# Nanobody variants against the anti-sigma factor Gin

The target is the inhibitor of sigma-G Gin, from Bacillales (the sequence shown may be one domain of it), numbered along the chain: MVFCPFCEQGVVCKAKVKRLNKVIFICDECDTVWRTPEINDKVDCEPFDIYMEKYGIRGLWSELEDINRNW

The binder is a nanobody, numbered sequentially along the chain shown rather than by an antibody scheme; its starting sequence is: QVQLVETGGGLVQAGGSLRLSCAASGNISIYLYIGWFRQAPGKQRELVAAIYKNGRTFYADSVKGRFTISRDNTKGSVYLQMNSLKPEDTAVYYCAAPWRFSRDDYTRYWGRGTQVTVSS

In silico complex, binder last:
Amino acid sequence: MVFCPFCEQGVVCKAKVKRLNKVIFICDECDTVWRTPEINDKVDCEPFDIYMEKYGIRGLWSELEDINRNW
Amino acid sequence: QVQLVETGGGLVQAGGSLRLSCAASGNISIYLYIGWFRQAPGKQRELVAAIYKNGRTFYADSVKGRFTISRDNTKGSVYLQMNSLKPEDTAVYYCAAPWRFSRDDYTRYWGRGTQVTVSS
């Protein structure tokens, strides 16, 4: 398990954005998204709603599949 | 509930500076970030800068190095320092905060906006 370095309460999940066929890493408490598996507070990250709206998609967890907490 | 009020807009010459303020009331601990968005006439709103609950910041590429977002947690206020302003920065600036009801339901609370006009 990878704990979120920003909120220190959530687990960072590996997931796929269904409509984009893109893999992301997302905290299950604060919705912070990393685009690579290097999860730390020094790597660029952004809120899920901001990431998704770049593609015209609302940042809803129903847009995710293959959510895995043990990656 | 969160209420957001923007102040600090105005008219400024290119190369000038302005400082925007967003007064937030209510329980700010239930949102991930407070962000500044802008909307120029005929364009969609775009994110300019955001500050996370933990103090981390995000900037759009178009403003990196020129704009700085900061927060005063004791006052519940968020600030956007805008330096080296360009005419293309002309827009109505809004502060906004997401409120997430569930993983499949969120909305953004928006302020009324403040006009920034940068003349050449």

Structures, contacts and changes in binding here are all a computational model's predictions; none was measured.

## 1. Y33H and Y52I

This variant changes two binder tyrosines, Tyr33 in CDR1 and Tyr52 in CDR2. The modelled interaction gets weaker, and the starting sequence remains the best design so far. In that design, the binder's Tyr33 lies against the target's Pro47 and Asp49 and hydrogen-bonds to Asp49, while Tyr52 rests on Pro47. With His33 and Ile52, the model no longer places the binder with confidence, so there are no new contacts to read. Replacing the aromatic ring at 52 with a smaller aliphatic group probably gives up surface against the proline, but the two mutations cannot be judged separately.

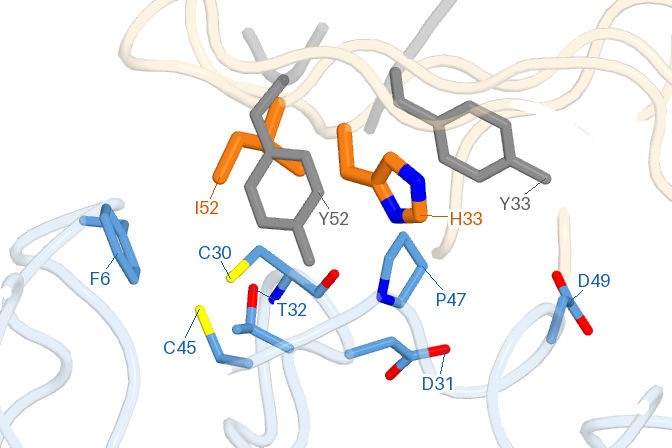
Close-up of Y33H and Y52I, with the old side chains in gray, the new ones in orange and target residues including Phe6, Asp31, Pro47 and Asp49 in blue. Throughout, dashed lines are the polar contacts of just the one model drawn; the description keeps to bonds found in a majority of the models.

## 2. Y52S

Here the only mutation is Y52S, in CDR2. Again the modelled interaction gets weaker, and the mutation is not carried forward. The binder's Tyr52 covers the target's Pro47 in the best design so far; with Ser52, the prediction does not settle on a reliable arrangement. Since nothing else changes, the loss belongs to this position. The likely reason is size: serine is small and polar, and cannot replace the tyrosine's broad aromatic contact with proline.

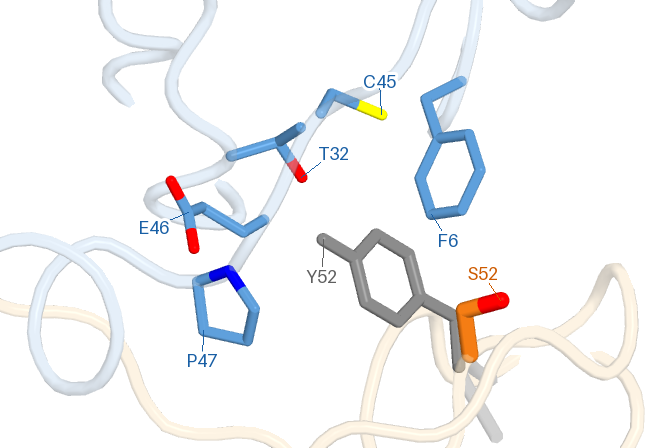
Close-up of Y52S beside the target's Phe6, Thr32, Cys45, Glu46 and Pro47.

## 3. Y33I and Y52A

Both tyrosines change once more, this time to isoleucine at 33 and alanine at 52. The result is a weaker modelled interaction, and the best design so far stays as it was. Isoleucine can still offer a nonpolar surface near the target's Pro47, but it has no polar group to keep the hydrogen bond that the binder's Tyr33 makes to Asp49. Ala52 leaves little side chain to meet Pro47. Those losses probably contribute, though the model gives no dependable contacts for the variant and does not divide the effect between the two positions.

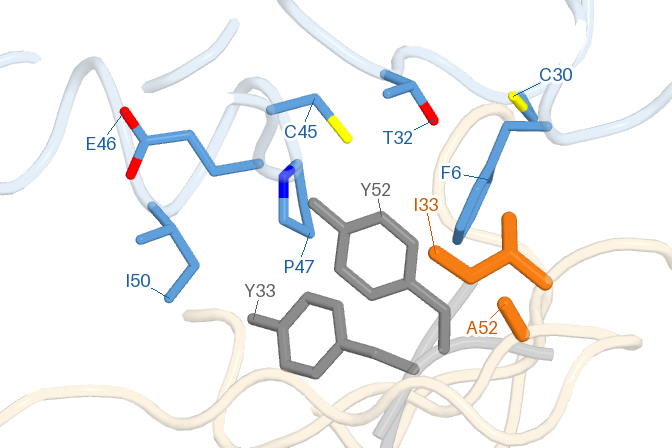
Close-up of Y33I and Y52A with target residues including Phe6, Cys30, Pro47 and Ile50.

## 4. R56Y and R100I

This variant replaces two binder arginines: Arg56 in CDR2 becomes tyrosine, and Arg100 in CDR3 becomes isoleucine. The modelled interaction gets weaker, so neither mutation is kept. In the best design so far, Arg56 touches the target's Phe6 and Asp41, and its side chain hydrogen-bonds to the backbone of Asp41. Arg100 forms a salt bridge with the target's Asp31 and a side-chain hydrogen bond to the backbone of Gly59. Isoleucine has no charge with which to pair with Asp31, a plausible source of the loss. The variant's own placement is uncertain, and the share due to R56Y is unknown.

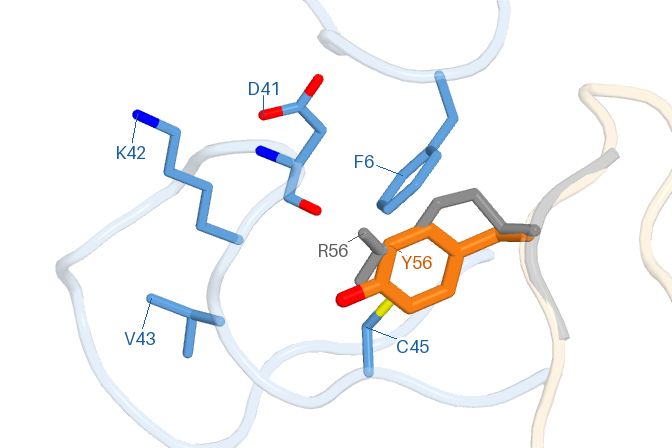
Close-up of R56Y, with the variant laid onto the earlier design's pose, near the target's Phe6, Asp41, Lys42, Val43 and Cys45.

## 5. R100G

A single mutation, R100G, removes the whole side chain at this CDR3 position. The modelled interaction gets weaker, and Arg100 stays in the best design so far. That arginine pairs with the target's Asp31 and reaches the backbone of Gly59, and glycine can do neither through a side chain. The model finds no trustworthy placement for the variant. With no second mutation to share the blame, the result suggests that a basic side chain facing Asp31 matters here.

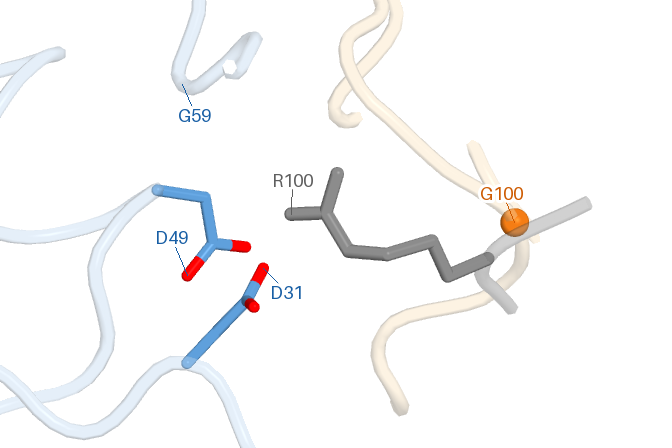
Close-up of R100G, with the variant laid onto the earlier design's pose, near the target's Asp31, Asp49 and Gly59.

## 6. N54W and R56G

Two CDR2 mutations come together: N54W adds a large aromatic side chain, and R56G removes a long basic one. The modelled interaction gets stronger, and this variant becomes the best design so far. Before, the binder's Asn54 made a side-chain hydrogen bond to the backbone of the target's Phe6. Trp54 instead spreads over Phe6, Thr32, Cys45, Glu46 and Pro47. Gly56 has no steady contact, so Arg56's links to Phe6 and Asp41 are gone. Elsewhere, the binder's Phe58 now meets the target's Lys54, while Leu32 leaves Cys30. The tryptophan's larger nonpolar surface probably helps, but the pair was not separated.

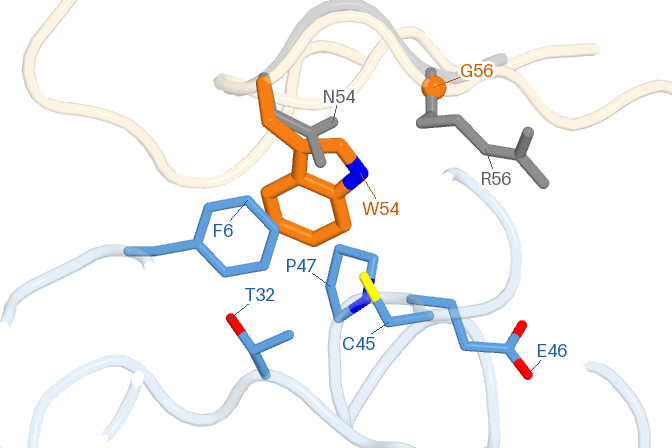
Close-up of N54W and R56G, with the old binder laid onto the new pose, near the target's Phe6, Thr32, Cys45, Glu46 and Pro47.

## 7. R103K

R103K exchanges one basic residue for another in CDR3. The modelled interaction is essentially unchanged, and the mutation is not carried forward. In the best design so far, the binder's Arg103 touches the target's Trp61, and the two residues also share a backbone-to-backbone hydrogen bond. Lys103 keeps both contacts. The simplest inference is that lysine is similar enough in length and charge to stand in for arginine here.

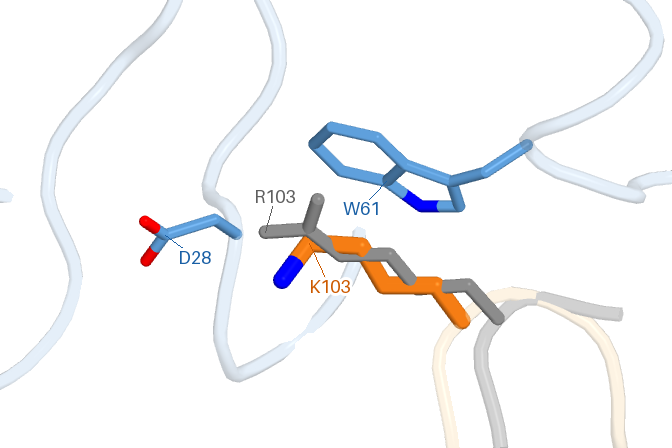
Close-up of R103K beside the target's Asp28 and Trp61.

## 8. Y33V and R103L

This variant puts valine at position 33 in CDR1 and leucine at position 103 in CDR3. The modelled interaction gets much weaker, and the best design so far is kept. There, the binder's Tyr33 touches the target's Pro47, Asp49 and Ile50 and hydrogen-bonds to Asp49, while Arg103 lies against Trp61. Valine is smaller than tyrosine and cannot make the side-chain hydrogen bond; leucine lacks arginine's charge. Either change could plausibly hurt, but the model offers no firm placement and the two effects remain tangled.

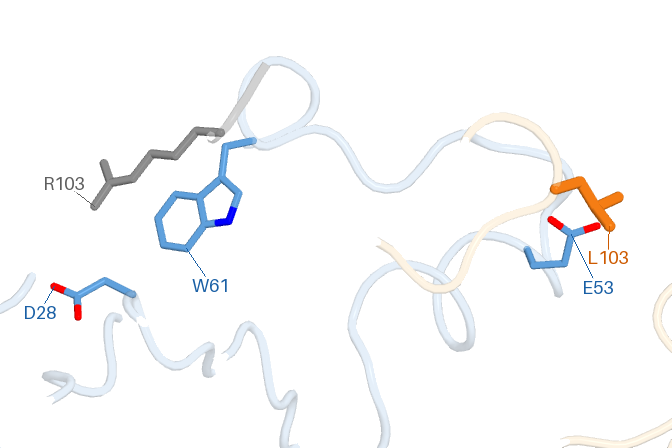
Close-up of R103L, with the variant laid onto the earlier design's pose, near the target's Asp28, Glu53 and Trp61.

## 9. Y33S and R100H

The mutations are Y33S in CDR1 and R100H in CDR3. Together they leave the modelled interaction much weaker, and they are dropped. Ser33 is polar but far smaller than the binder's Tyr33, which covers the target's Pro47, Asp49 and Ile50. His100 replaces an arginine that contacts and pairs with the target's Asp31 and also reaches the backbone of Gly59. Histidine is shorter and less reliably charged, so a poorer match to the aspartate is likely. No contacts can be read with confidence for the variant, and the damage cannot be assigned to one mutation.

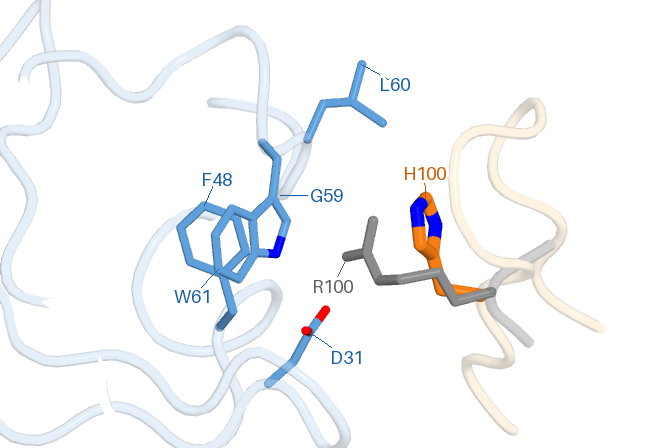
Close-up of R100H, with the variant laid onto the earlier design's pose, near the target's Asp31, Phe48, Gly59, Leu60 and Trp61.

## 10. F58T and P98H

F58T trims an aromatic residue in CDR2, and P98H places a polar ring in CDR3. The modelled interaction gets stronger, making this variant the best design so far. The binder's Phe58 had touched the target's Lys54; Thr58 makes only light contact with Phe6, Cys45 and Pro47. Pro98 had little contact with Asp49, whereas His98 lies against it and hydrogen-bonds to it. That new polar partnership may explain part of the gain.

The whole binder also shifts. Its Phe37 gains contact with the target's Ile50, Leu47 with Pro47, and Tyr52 with Phe6. In exchange, Leu32 leaves Pro47, Tyr33 leaves Ile50, and Tyr52 leaves Glu46. With so much moving, neither mutation earns the credit alone.

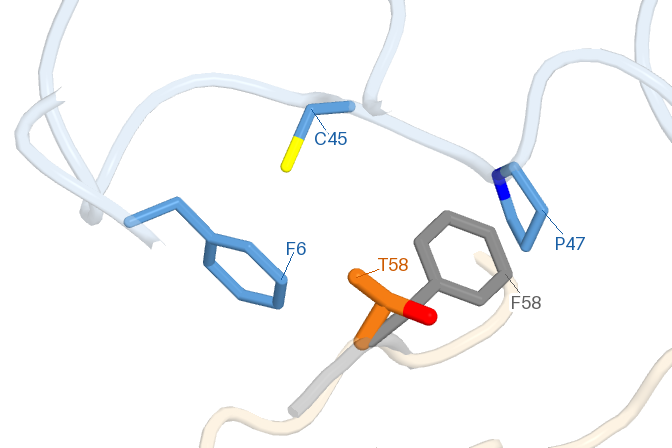
Close-up of F58T, with the old binder laid onto the new pose, near the target's Phe6, Cys45 and Pro47.

## 11. T58S and D105Y

T58S makes a small change in CDR2, while D105Y puts a large aromatic residue in CDR3. The modelled interaction gets weaker, and the best design so far does not change. Ser58 gains a side-chain hydrogen bond to the backbone of the target's Cys45, and Tyr105 meets Leu60 no more closely than the binder's Asp105 did. Meanwhile, the binder's Tyr52 moves from Phe6 to Pro47, and Asp104 loses its hydrogen bond to the backbone of Trp61 and its close contact with Ser62. Those losses at Asp104 may outweigh the new bond, but which mutation causes them is not known.

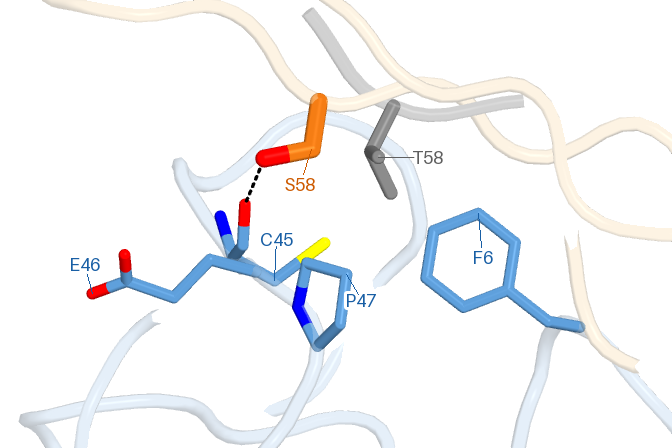
Close-up of T58S beside the target's Phe6, Cys45, Glu46 and Pro47.

## 12. T58L

T58L is a single mutation in CDR2. It makes the modelled interaction stronger, and the variant becomes the best design so far. The binder's Thr58 only grazes the target's Phe6, Cys45 and Pro47; Leu58 settles firmly against Phe6, Glu46 and Pro47. Because this mutation stands alone, the gain over threonine can be assigned to it. Leucine's larger nonpolar side chain probably suits the surface offered by the phenylalanine and proline.

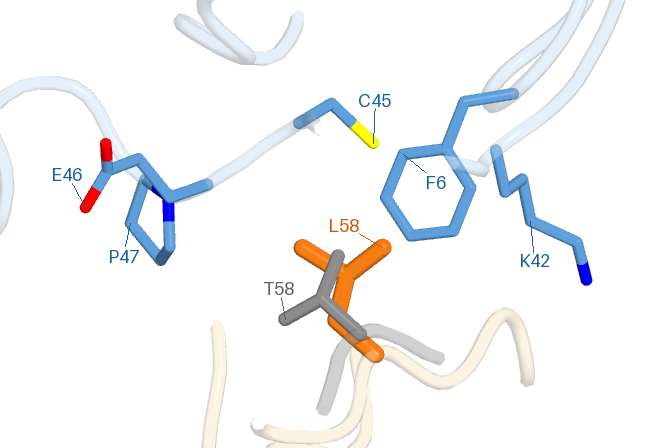
Close-up of T58L beside the target's Phe6, Lys42, Cys45, Glu46 and Pro47.

## 13. D104N

D104N removes a negative charge in CDR3 while hardly altering the side chain's size. The modelled interaction stays about the same, so the binder keeps Asp104. In the best design so far, that aspartate's side chain hydrogen-bonds to the backbones of the target's Trp61 and Ser62, and it also bonds to and touches Ser62 itself. Asn104 reproduces every one of these contacts. This suggests that size and hydrogen-bonding ability matter more here than a full charge.

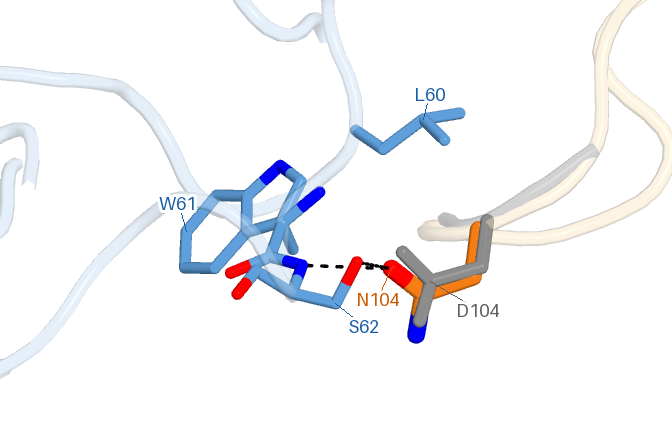
Close-up of D104N beside the target's Leu60, Trp61 and Ser62.

## 14. R103K and D104N

Two neighboring CDR3 residues change together, R103K and D104N. No clear change appears in the modelled interaction, and neither mutation is carried forward. In the best design so far, the binder's Arg103 side chain hydrogen-bonds to the backbone of the target's Asp28, in addition to its side-chain contact and backbone pairing with Trp61. Lys103 preserves all of this, and Asn104 keeps the bonds to Trp61 and Ser62. The binder's Leu32 also gains contact with Cys30. Preserved polar contacts fit the level result.

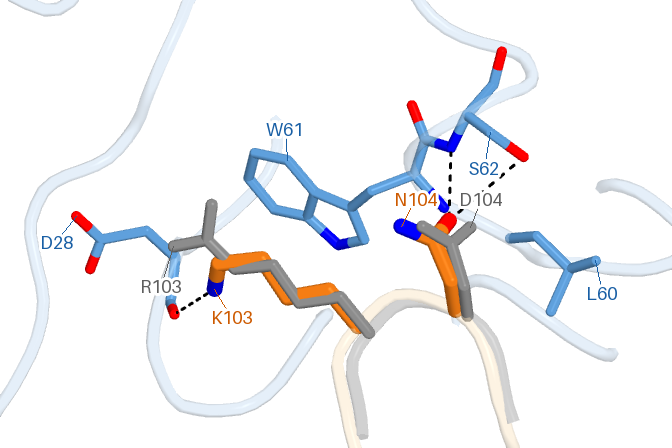
Close-up of R103K and D104N beside the target's Asp28, Leu60, Trp61 and Ser62.

## 15. R100K and R103K

Both CDR3 arginines become lysines in this variant. The modelled interaction holds level, and the best design so far retains its arginines. Lys100 keeps the salt bridge and close contact with the target's Asp31, but loses the side-chain hydrogen bond that Arg100 makes to the backbone of Glu29. Lys103 keeps its links to Asp28 and Trp61, and the binder's Leu32 gains contact with Cys30. The shared positive charge is a likely reason that lysine is tolerated at both positions.

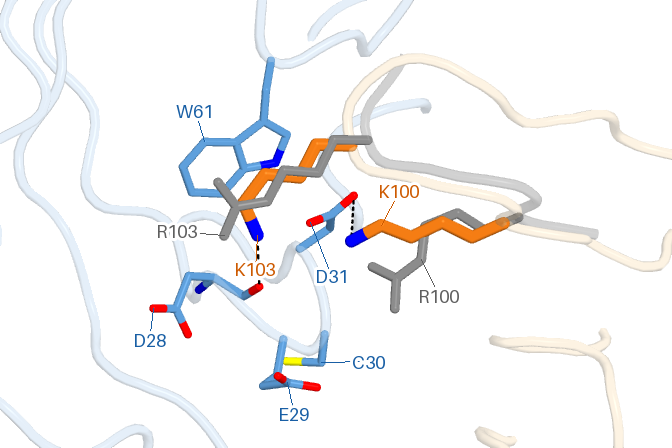
Close-up of R100K and R103K beside the target's Asp28, Glu29, Cys30, Asp31 and Trp61.

## 16. Y33K and Y106F

Y33K replaces a CDR1 tyrosine with a basic residue, and Y106F removes only the hydroxyl from a CDR3 tyrosine. The modelled interaction gets much weaker, and both mutations are dropped. In the best design so far, the binder's Tyr106 touches the target's Asp49, Arg58, Gly59 and Leu60. Its side chain hydrogen-bonds to the backbone of Gly59, and its own backbone bonds to Arg58. Phenylalanine cannot make that side-chain bond. Lys33 could in principle attract Asp49, but it lacks tyrosine's aromatic surface. The model reaches no clear placement, so how the loss divides is unknown.

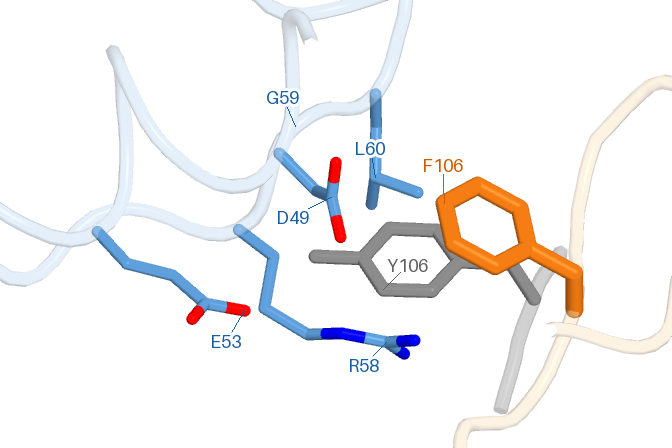
Close-up of Y106F, with the variant laid onto the earlier design's pose, near the target's Asp49, Glu53, Arg58, Gly59 and Leu60.

## 17. R103K

R103K appears alone, now in the background carrying Trp54, Gly56, Leu58 and His98. The modelled interaction is again about the same, and Arg103 stays. Lys103 maintains the side-chain hydrogen bond to the backbone of the target's Asp28, the contact with Trp61 and the backbone pairing with Trp61. The binder's Leu32 also picks up contact with Cys30, without a visible benefit. As in the earlier background, one basic side chain appears able to replace the other.

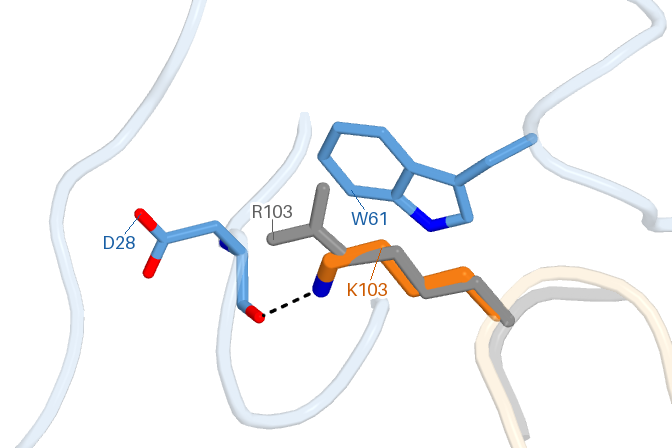
Close-up of R103K beside the target's Asp28 and Trp61.

## 18. H98F and D104E

H98F swaps a polar ring for a nonpolar one, and D104E lengthens an acidic side chain; both lie in CDR3. The modelled interaction gets much weaker, so the best design so far stands. Phe98 still touches the target's Asp49 but loses the hydrogen bond made by His98. Glu104 keeps its bonds to Ser62 but loses the one to the backbone of Trp61. The binder's Arg100 also loses close contact with Asp31, while Leu32 and Tyr52 gain contact with Cys30. Losing polar bonds probably matters, though the contacts do not show which mutation costs more.

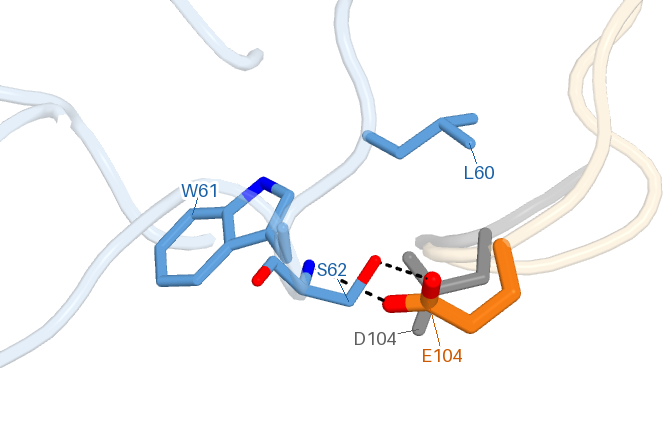
Close-up of D104E beside the target's Leu60, Trp61 and Ser62.

## The best design overall

The overall best is the variant from section 12. It differs from the starting binder by N54W, R56G, F58L and P98H, and its modelled interaction is much stronger than the starting design's. Its sequence is: QVQLVETGGGLVQAGGSLRLSCAASGNISIYLYIGWFRQAPGKQRELVAAIYKWGGTLYADSVKGRFTISRDNTKGSVYLQMNSLKPEDTAVYYCAAHWRFSRDDYTRYWGRGTQVTVSS

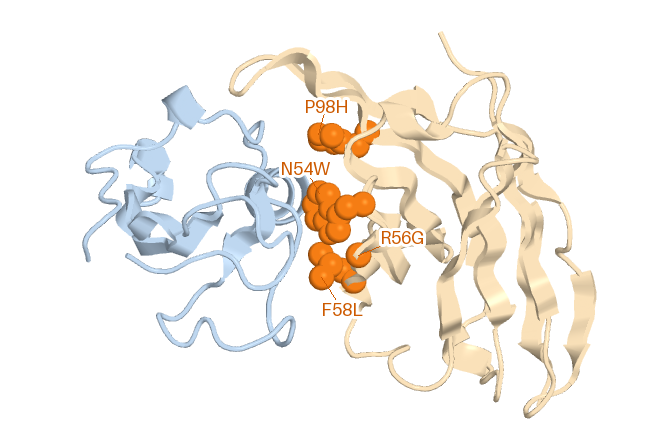
The whole final complex, with the target in pale blue, the binder in pale orange and the side chains that differ from the start as orange spheres.

## What this target wants from a binder

The predictions favor broad nonpolar side chains from CDR2 over the target's Phe6 and Pro47. Leucine at 58 is the clearest case, since it improves on threonine by itself. Tryptophan at 54 looks favorable too, but it arrived with R56G. Tyrosine at 52 is worth keeping: serine alone weakens the prediction, and isoleucine and alanine appear only in weaker pairs.

The target's acidic residues call for basic partners. At 100, glycine alone is unfavorable, while lysine is tolerated alongside R103K, so a long, positively charged side chain facing Asp31 seems the safe choice. At 103, arginine and lysine are interchangeable in the model; leucine was tried only in a much weaker pair. The binder's Arg108, which bridges to Asp49 and Glu53, was never varied, so its importance is untested.

Around the target's Asp49, Tyr33 and His98 each offer a ring and a hydrogen bond. Every replacement of Tyr33 came out weaker, but always with a second mutation. Histidine at 98 arrived in a stronger pair, and phenylalanine there in a much weaker one, so its value is likely rather than proven.

Near Trp61 and Ser62, position 104 favors a compact side chain that can hydrogen-bond: aspartate and asparagine perform alike, while the longer glutamate is suspect. Tyr106 is best retained, although its hydroxyl was never tested alone.

The predictions therefore advise against shrinking Tyr52, removing the basic side chain at 100, or giving up several polar contacts at once. A further caution is the binder's Asp61, which sits close to the target's Asp44. Like charges repel, but no variant tests that position.